# Fitting a nanobody to an archaeal CoA-binding protein

A leucine at the end of a helix marks this site on an archaeal CoA-binding protein. Two lysines precede it, a glycine follows, and neighboring loops offer small hydrophobic side chains and exposed backbone. The binder was a 118-residue nanobody, varied by a script. All structures and effects here came from computation, with none measured at the bench.

Target sequence: MPIPFLPDVKSIAVVGASRNPKKWGHKVFKALLQYSDVTTYPVNPNAETIEGRKAYSSIEVLPEVPELVITVVPPTISEKVVTQAKKLGVNRIWFQPGSESEKAKETAKQANIQVFSNACMVVSSQKGEVSPPENPRE

Starting nanobody: QVQLVESGGGLVRPGGSLRLSCAASGSISSIRHNGWYRQAPGKQRELVARIFNDGRTVYADSVKGRFTISRDNAKNAVYLQMNSLKPEDTAVYYCNAYFRSGKYEHYWGQGTQVTVSS

The two are predicted to dock like this:
Amino acid sequence: MPIPFLPDVKSIAVVGASRNPKKWGHKVFKALLQYSDVTTYPVNPNAETIEGRKAYSSIEVLPEVPELVITVVPPTISEKVVTQAKKLGVNRIWFQPGSESEKAKETAKQANIQVFSNACMVVSSQKGEVSPPENPRE
Amino acid sequence: QVQLVESGGGLVRPGGSLRLSCAASGSISSIRHNGWYRQAPGKQRELVARIFNDGRTVYADSVKGRFTISRDNAKNAVYLQMNSLKPEDTAVYYCNAYFRSGKYEHYWGQGTQVTVSS
């Protein structure tokens, strides 16, 4: 099953994936596991596994360059992730609410990386289309 | 269109060395980086080493200090020098190019077998 609103995406990295079900990094990662056509990599340097999947320390060491990078981290960390994504040649980046900064978005756009912001992957999956958060803290 | 052909695999004893070569042909001017990946039976493919177009490199922790990736632009070739080989290095090794043709995509060679055994 592909992602309906991103049907050509076959690989995703979730930077800030979490084992803690109360954190958005867990909710986002878990929601993406429903899409069987997509290989989703959890990126968290402090975990060996998340939801039964090998966790990676950074997007630089993944077994492929992911077609989409999702950040669920503070904005300053997202800026570092954008630098990594630019170097790797990542095609698309999705900032979860609260994960973006104007600097991160501008750097990605200047590197010809397609940017998704003001969008929540969990809500978008529920609605079947790219959708903003229903609550500013989500 | 880029075509990648690996060579240099084989059977080697633990502690030995091998040098893998990857010959690239076709339109290579857009390559963002090259890499070597490996896949052991029943396991997921993993990154071994990557070399960027500016010459910087990234290595998997399991191979740091033992393996060296390099590129010869005049020959359109990428190499993996593998020293101090261990049985856990046994796998099919794949050469990879990552470049933009519309969007950035991976291009893979056929693979070459490396077997480290007594």

Numbering runs sequentially along each chain, with no antibody scheme.

In the starting model, the nanobody's H33, R50 and F52 packed around that leucine, target L88. Framework residues Y37 and L47 rested on target P63 and V61, while Y98, Y104 and H106 in CDR3 reached the target's loops. Each design was built from, and compared with, the best one so far: the baseline. All substitutions were in the nanobody.

## Design 1: F52W/H106I

With F52W/H106I applied, predicted binding was sharply reduced. In CDR2, F52 had packed against target K87 and L88. The larger tryptophan kept K87, hydrogen-bonded to its backbone and reached E60, but left L88. H106 had touched target E64 and V65 and bonded to the V65 backbone, whereas isoleucine made no lasting contact. The nanobody's R32 and Y98 also lost backbone bonds, suggesting a disturbance beyond the substituted positions.

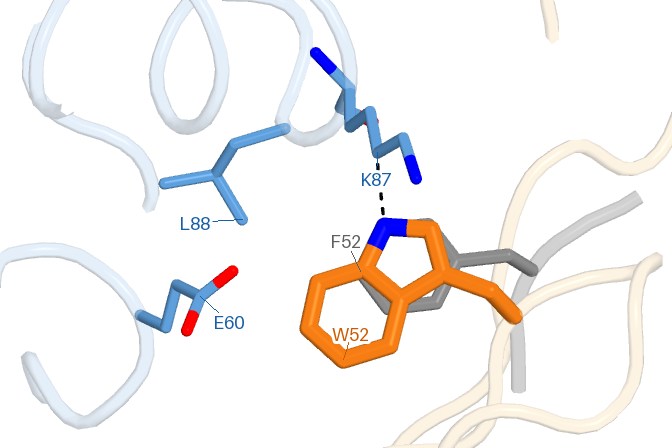
F52W beside target E60, K87 and L88, with the old side chain gray, the new one orange and target residues blue. In every panel, a dashed line is a polar contact in that particular model; the description keeps to bonds found in a majority of the models.

## Design 2: F52Y/H106F

For F52Y/H106F, the predicted call was much weaker binding. Tyrosine added a hydroxyl to the ring lying on target K87 and L88, and phenylalanine removed the polar atoms position 106 could offer the V65 backbone. The nanobody could not be placed reliably, so there were no new contacts to interpret.

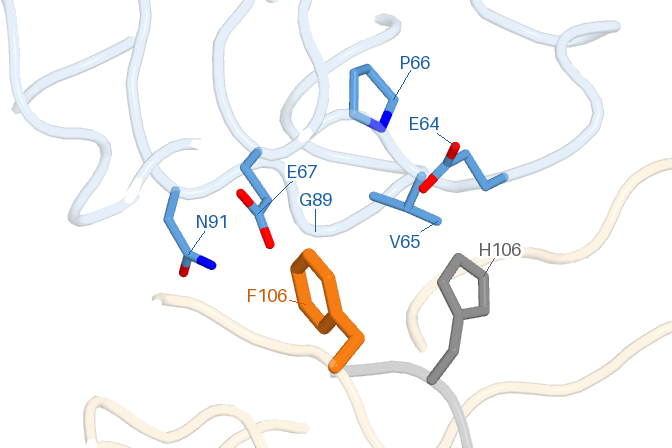
H106F beside target E64, V65 and P66.

## Design 3: F52D/R56E/Y98L/Y104H

Against the baseline, F52D/R56E/Y98L/Y104H greatly lowered predicted affinity. R56 in CDR2 had sat near the like-charged target K87, so acids might have seemed a good match. But the design also gave up F52's ring on target L88 and both tyrosines on G89. No dependable pose emerged, and lost packing may have outweighed any charge benefit.

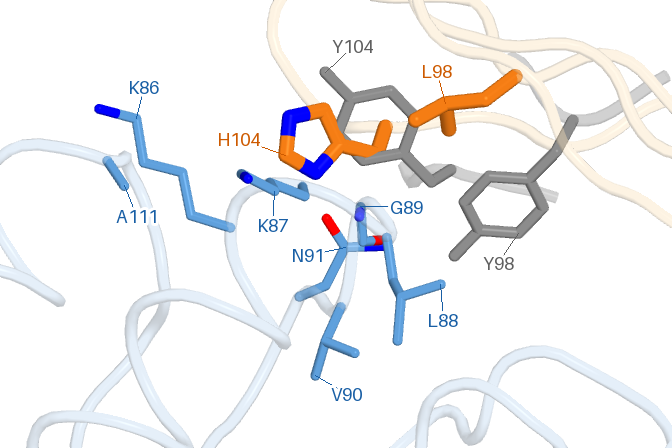
Y104H and Y98L near target L88, G89 and N91.

## Design 4: R50Y/Y98F

With R50Y/Y98F in place, modelled binding fell steeply. R50 in CDR2 had bonded to the target's E60 backbone while packing on L88, a dual role suited to a long side chain with a polar tip. Phenylalanine kept the ring at 98 but dropped the hydroxyl, the likely donor to target G89. The pose was too uncertain to show which loss mattered.

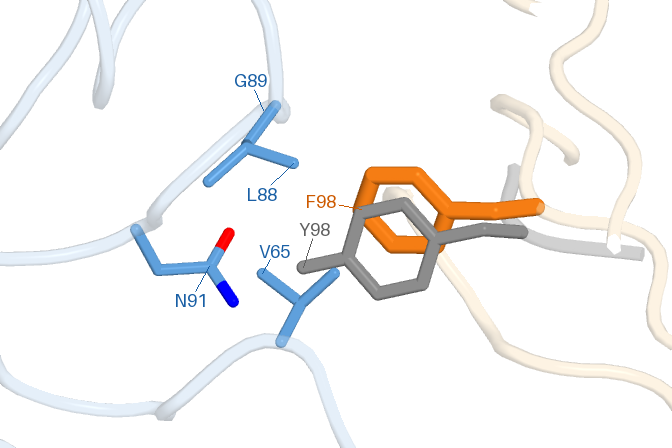
Y98F laid onto the earlier design's pose, near target V65, L88 and G89.

## Design 5: Y98G/Y104I

The prediction for Y98G/Y104I was a large loss of binding. Y98 had covered target V65 and G89, and Y104 had packed on G89 while its backbone bonded to N91. No credible pose formed. A target glycine leaves room for a ring to lie close, and removing both rings plausibly left that patch uncovered.

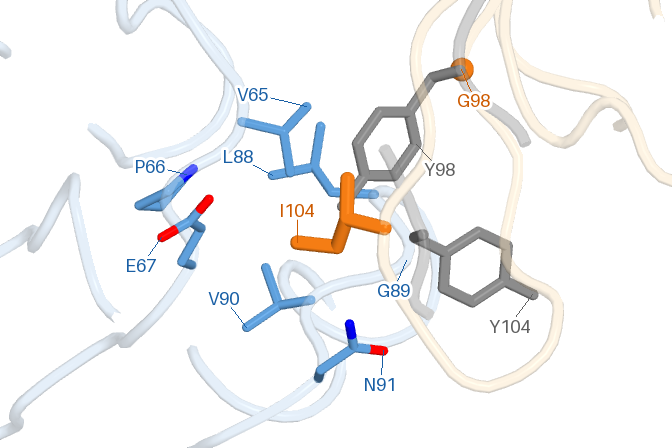
Y104I and Y98G near target V65, G89 and N91.

## Design 6: R32W/R56N

Relative to the baseline, R32W/R56N raised predicted affinity. In CDR1, R32 had bonded to the target's K86 backbone; tryptophan bonded to the K87 backbone instead and packed on G89. N56 only grazed target K87, ending the close approach of like charges.

Elsewhere, the nanobody's R50 gained a bond to the target's L62 backbone, V58 met E60 and R100 met G89, although Y104 lost its hold on G89 and N91. Taking positive charge away from the target's lysines may have helped, but the substitutions were not separated. This became the baseline.

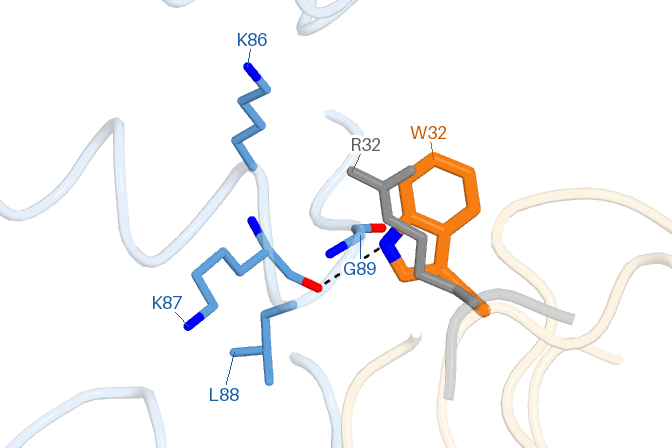
R32W beside target K86, K87, L88 and G89.

## Design 7: Y98E/H106Y

With Y98E/H106Y applied, binding was predicted to drop heavily. Glutamate replaced the ring on target V65 and G89 with a charge, and tyrosine added bulk where histidine had bonded to the V65 backbone. The model settled on no clear pose. An acid probably suited that nonpolar patch poorly.

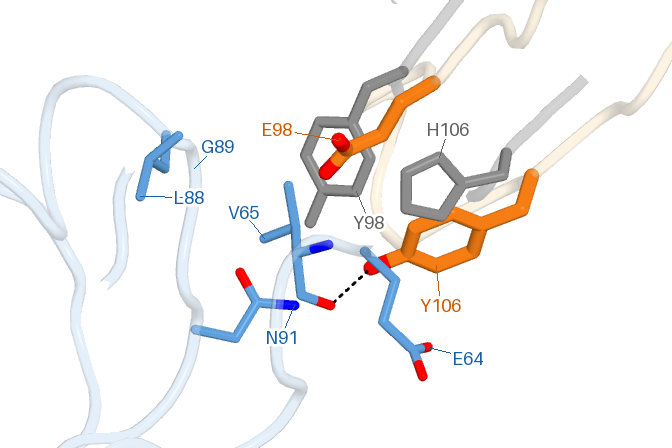
Y98E and H106Y near target E64, V65 and G89.

## Design 8: D54N/Y98M

D54N/Y98M drew a prediction of far weaker binding. D54 in CDR2 had only brushed target K87, but asparagine removed a complementary charge. Methionine kept position 98 hydrophobic without offering target V65 and G89 a flat ring. Either could have mattered, and no trustworthy pose was available to decide.

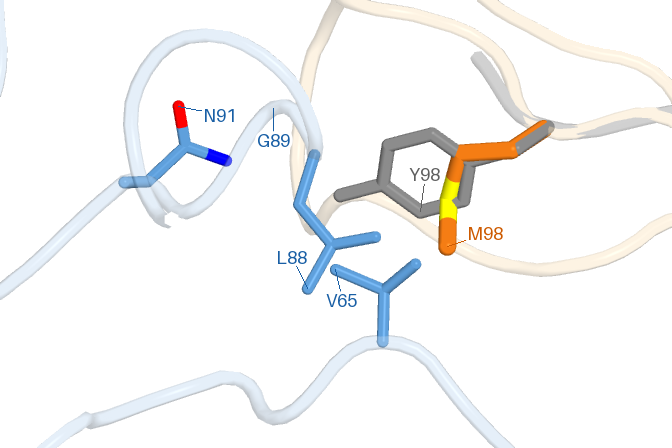
Y98M laid onto the earlier design's pose, near target V65, L88 and G89.

## Design 9: W32N/H33F

Measured against the baseline's prediction, W32N/H33F lowered computed affinity substantially. N32 kept the bond to the target's K87 backbone and packed on L88 instead of G89. In CDR1, H33 had both packed on target L88 and bonded to its backbone. Phenylalanine touched L88 and V65 but could not supply that bond.

The nanobody's Y37 gained a bond to the target's P63 backbone, while R50 left L88 and R100 lost its backbone bond to N91. A weakened grip around L88 was one possible explanation.

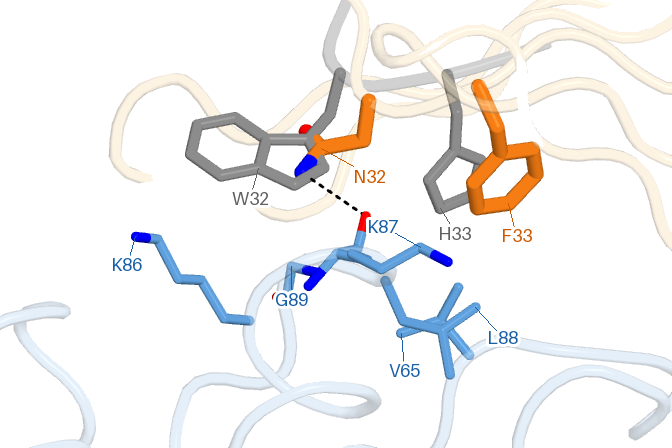
W32N and H33F near target V65, K87, L88 and G89.

## Design 10: V58N/R100L

With V58N/R100L applied, expected binding was greatly reduced. V58 in CDR2 had packed on target E60. R100 in CDR3 had lain along target G89, N91 and N112, bonding to N91 and to the backbone of V90, A111 and N112. Leucine's side chain could make no such bonds, which may explain why no convincing pose appeared, though V58N could have contributed.

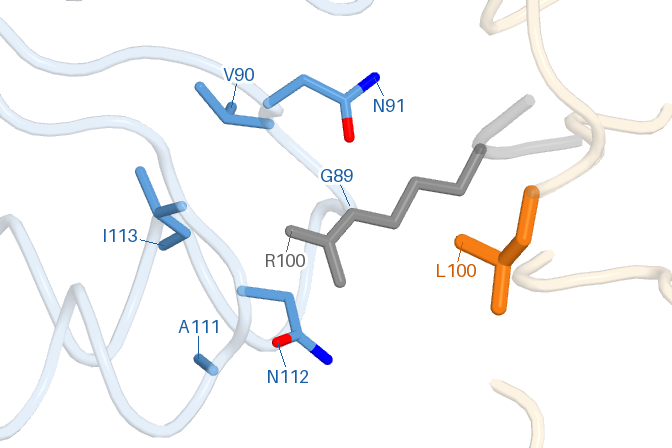
R100L laid onto the earlier design's pose, near target V90, N91, A111 and N112.

## Design 11: W32N/N56S

For W32N/N56S, the predicted call was essentially unchanged binding. N32 only skimmed target K87, L88 and G89, giving up tryptophan's bond and packing. S56 formed a hydrogen bond to target K87, and F52 reached E60. Gains and losses may have cancelled, or tryptophan may have mattered little. The result also made H33F the likelier culprit in design 9. The baseline stayed.

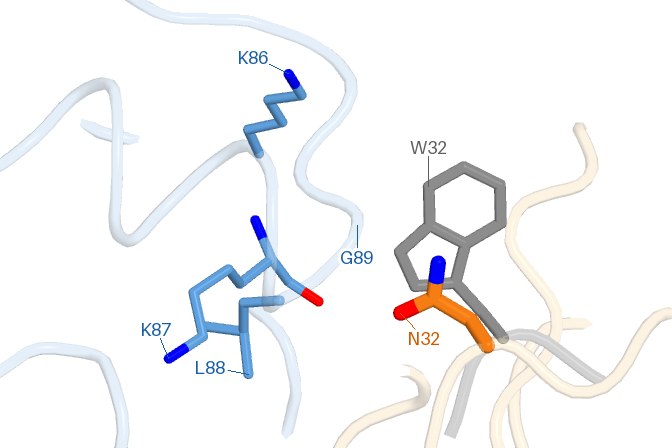
W32N beside target K86, K87, L88 and G89.

## Design 12: R50K/V58E/Y59Q/R100T

Compared with the baseline, R50K/V58E/Y59Q/R100T cut predicted affinity severely. Lysine kept R50's charge but lacked the broad tip that had bridged the target's E60 and L62 backbone. V58E put an acid where valine had met target E60, Y59Q altered a marginal contact with V61, and threonine lacked R100's reach. With no reliable pose, these remained competing explanations.

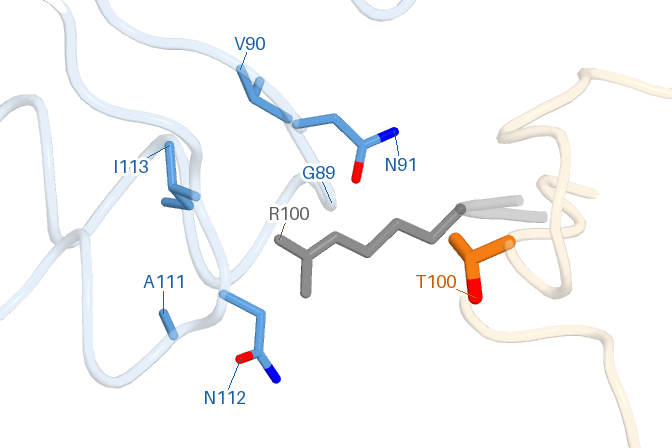
R100T laid onto the earlier design's pose, near target V90, N91, A111 and N112.

## Design 13: Y98F/H106N

With Y98F/H106N applied, predicted binding was enhanced. F98 stayed on target V65 but lost tyrosine's packing and bond at G89, and N106 made no persistent contact. Meanwhile, the nanobody's S101 took over from R100 in making a backbone bond to target N91, and Y104 gained V65 packing and a bond to the P66 backbone. A like-charge pairing between nanobody E105 and target E67 disappeared.

The benefit may therefore have come from CDR3 resettling. Since Y98F was tolerated here, R50Y looked the likelier problem in design 4. This became the baseline.

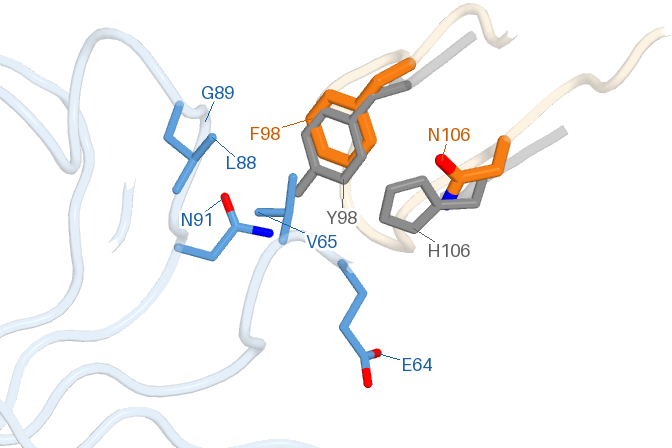
Y98F and H106N near target E64, V65 and G89.

## Design 14: W32M/F98W

The prediction for W32M/F98W was weaker binding. Methionine kept the packing on target G89 but lost tryptophan's bonds to the K86 and K87 backbone. W98 held V65 and added a bond to the L88 backbone. However, the nanobody's R100 lost its G89 packing and its bonds to V90 and A111, perhaps because the larger ring crowded it.

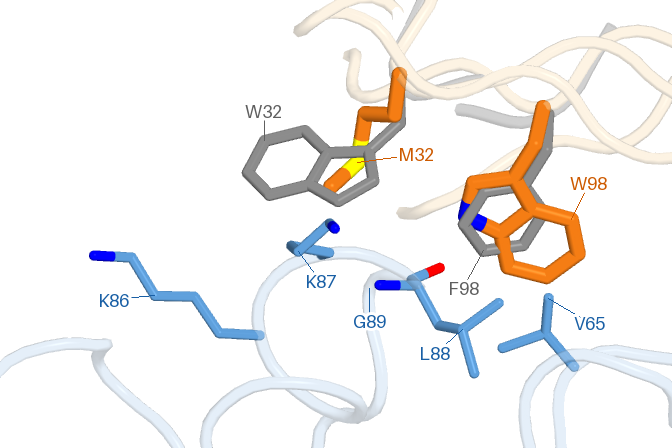
W32M and F98W near target V65, K86, K87, L88 and G89.

## Design 15: I31F/W32N/S101G/Y104V

Against the baseline, I31F/W32N/S101G/Y104V raised predicted affinity. Position 31 in CDR1 had no stable target contact before or after, and N32 only grazed target K86 through G89. G101 lost serine's backbone bond to N91, and V104 abandoned tyrosine's extensive contacts, including those with V65, P66 and N91.

In exchange, the nanobody's F98 packed on target G89, and R100 bonded to the G89 backbone and packed on N91, while losing its bonds to V90, N91 and A111. The contacts alone did not explain the gain. These substitutions were kept.

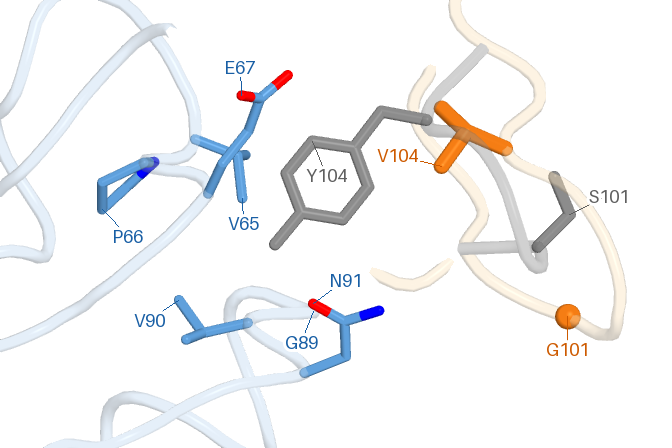
Y104V and S101G near target V65, P66, G89 and N91.

## The final design

Design 15 was the best overall, with a confidently modelled interface and predicted binding far stronger than at the start. Its net substitutions were I31F/R32N/R56N/Y98F/S101G/Y104V/H106N.

Final nanobody: QVQLVESGGGLVRPGGSLRLSCAASGSISSFNHNGWYRQAPGKQRELVARIFNDGNTVYADSVKGRFTISRDNAKNAVYLQMNSLKPEDTAVYYCNAFFRGGKVENYWGQGTQVTVSS

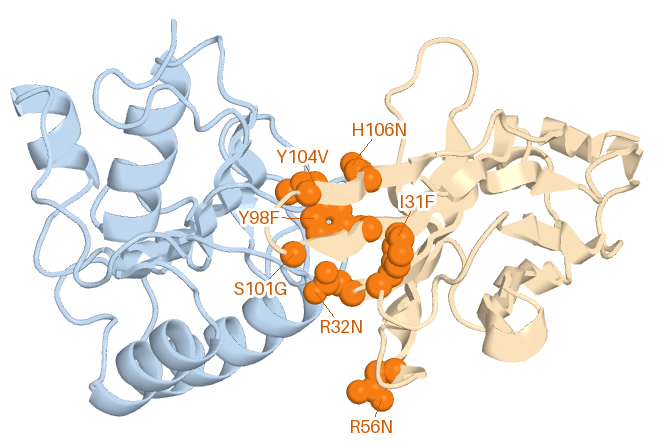
The final complex, with the target pale blue, the nanobody pale orange and side chains that differ from the start as orange spheres.

## What this target wants

The predictions favored enclosing target L88 and hydrogen-bonding to the exposed backbone around it. On the nanobody, that meant a polar ring at H33, phenylalanine at 52, and arginine at 50 reaching the target's E60 and L62 backbone. A single aromatic ring at 98 covered target V65 and G89, with R100 alongside on G89 and N91. Y37, L47 and V58 supplied hydrophobic packing along the target's E60–P63 loop.

Near target K87, the models favored D54 as a salt-bridge partner and small, neutral, polar residues at 32 and 56, though tryptophan also served at 32. Positions 101, 104 and 106 needed no lasting target contact in the final model.

The predictions argued against replacing H33, R50, F52 or R100, against a nonaromatic or oversized residue at 98, and against hydrophobic bulk at 106. Every design changed several positions at once, so these preferences are inferences from combinations.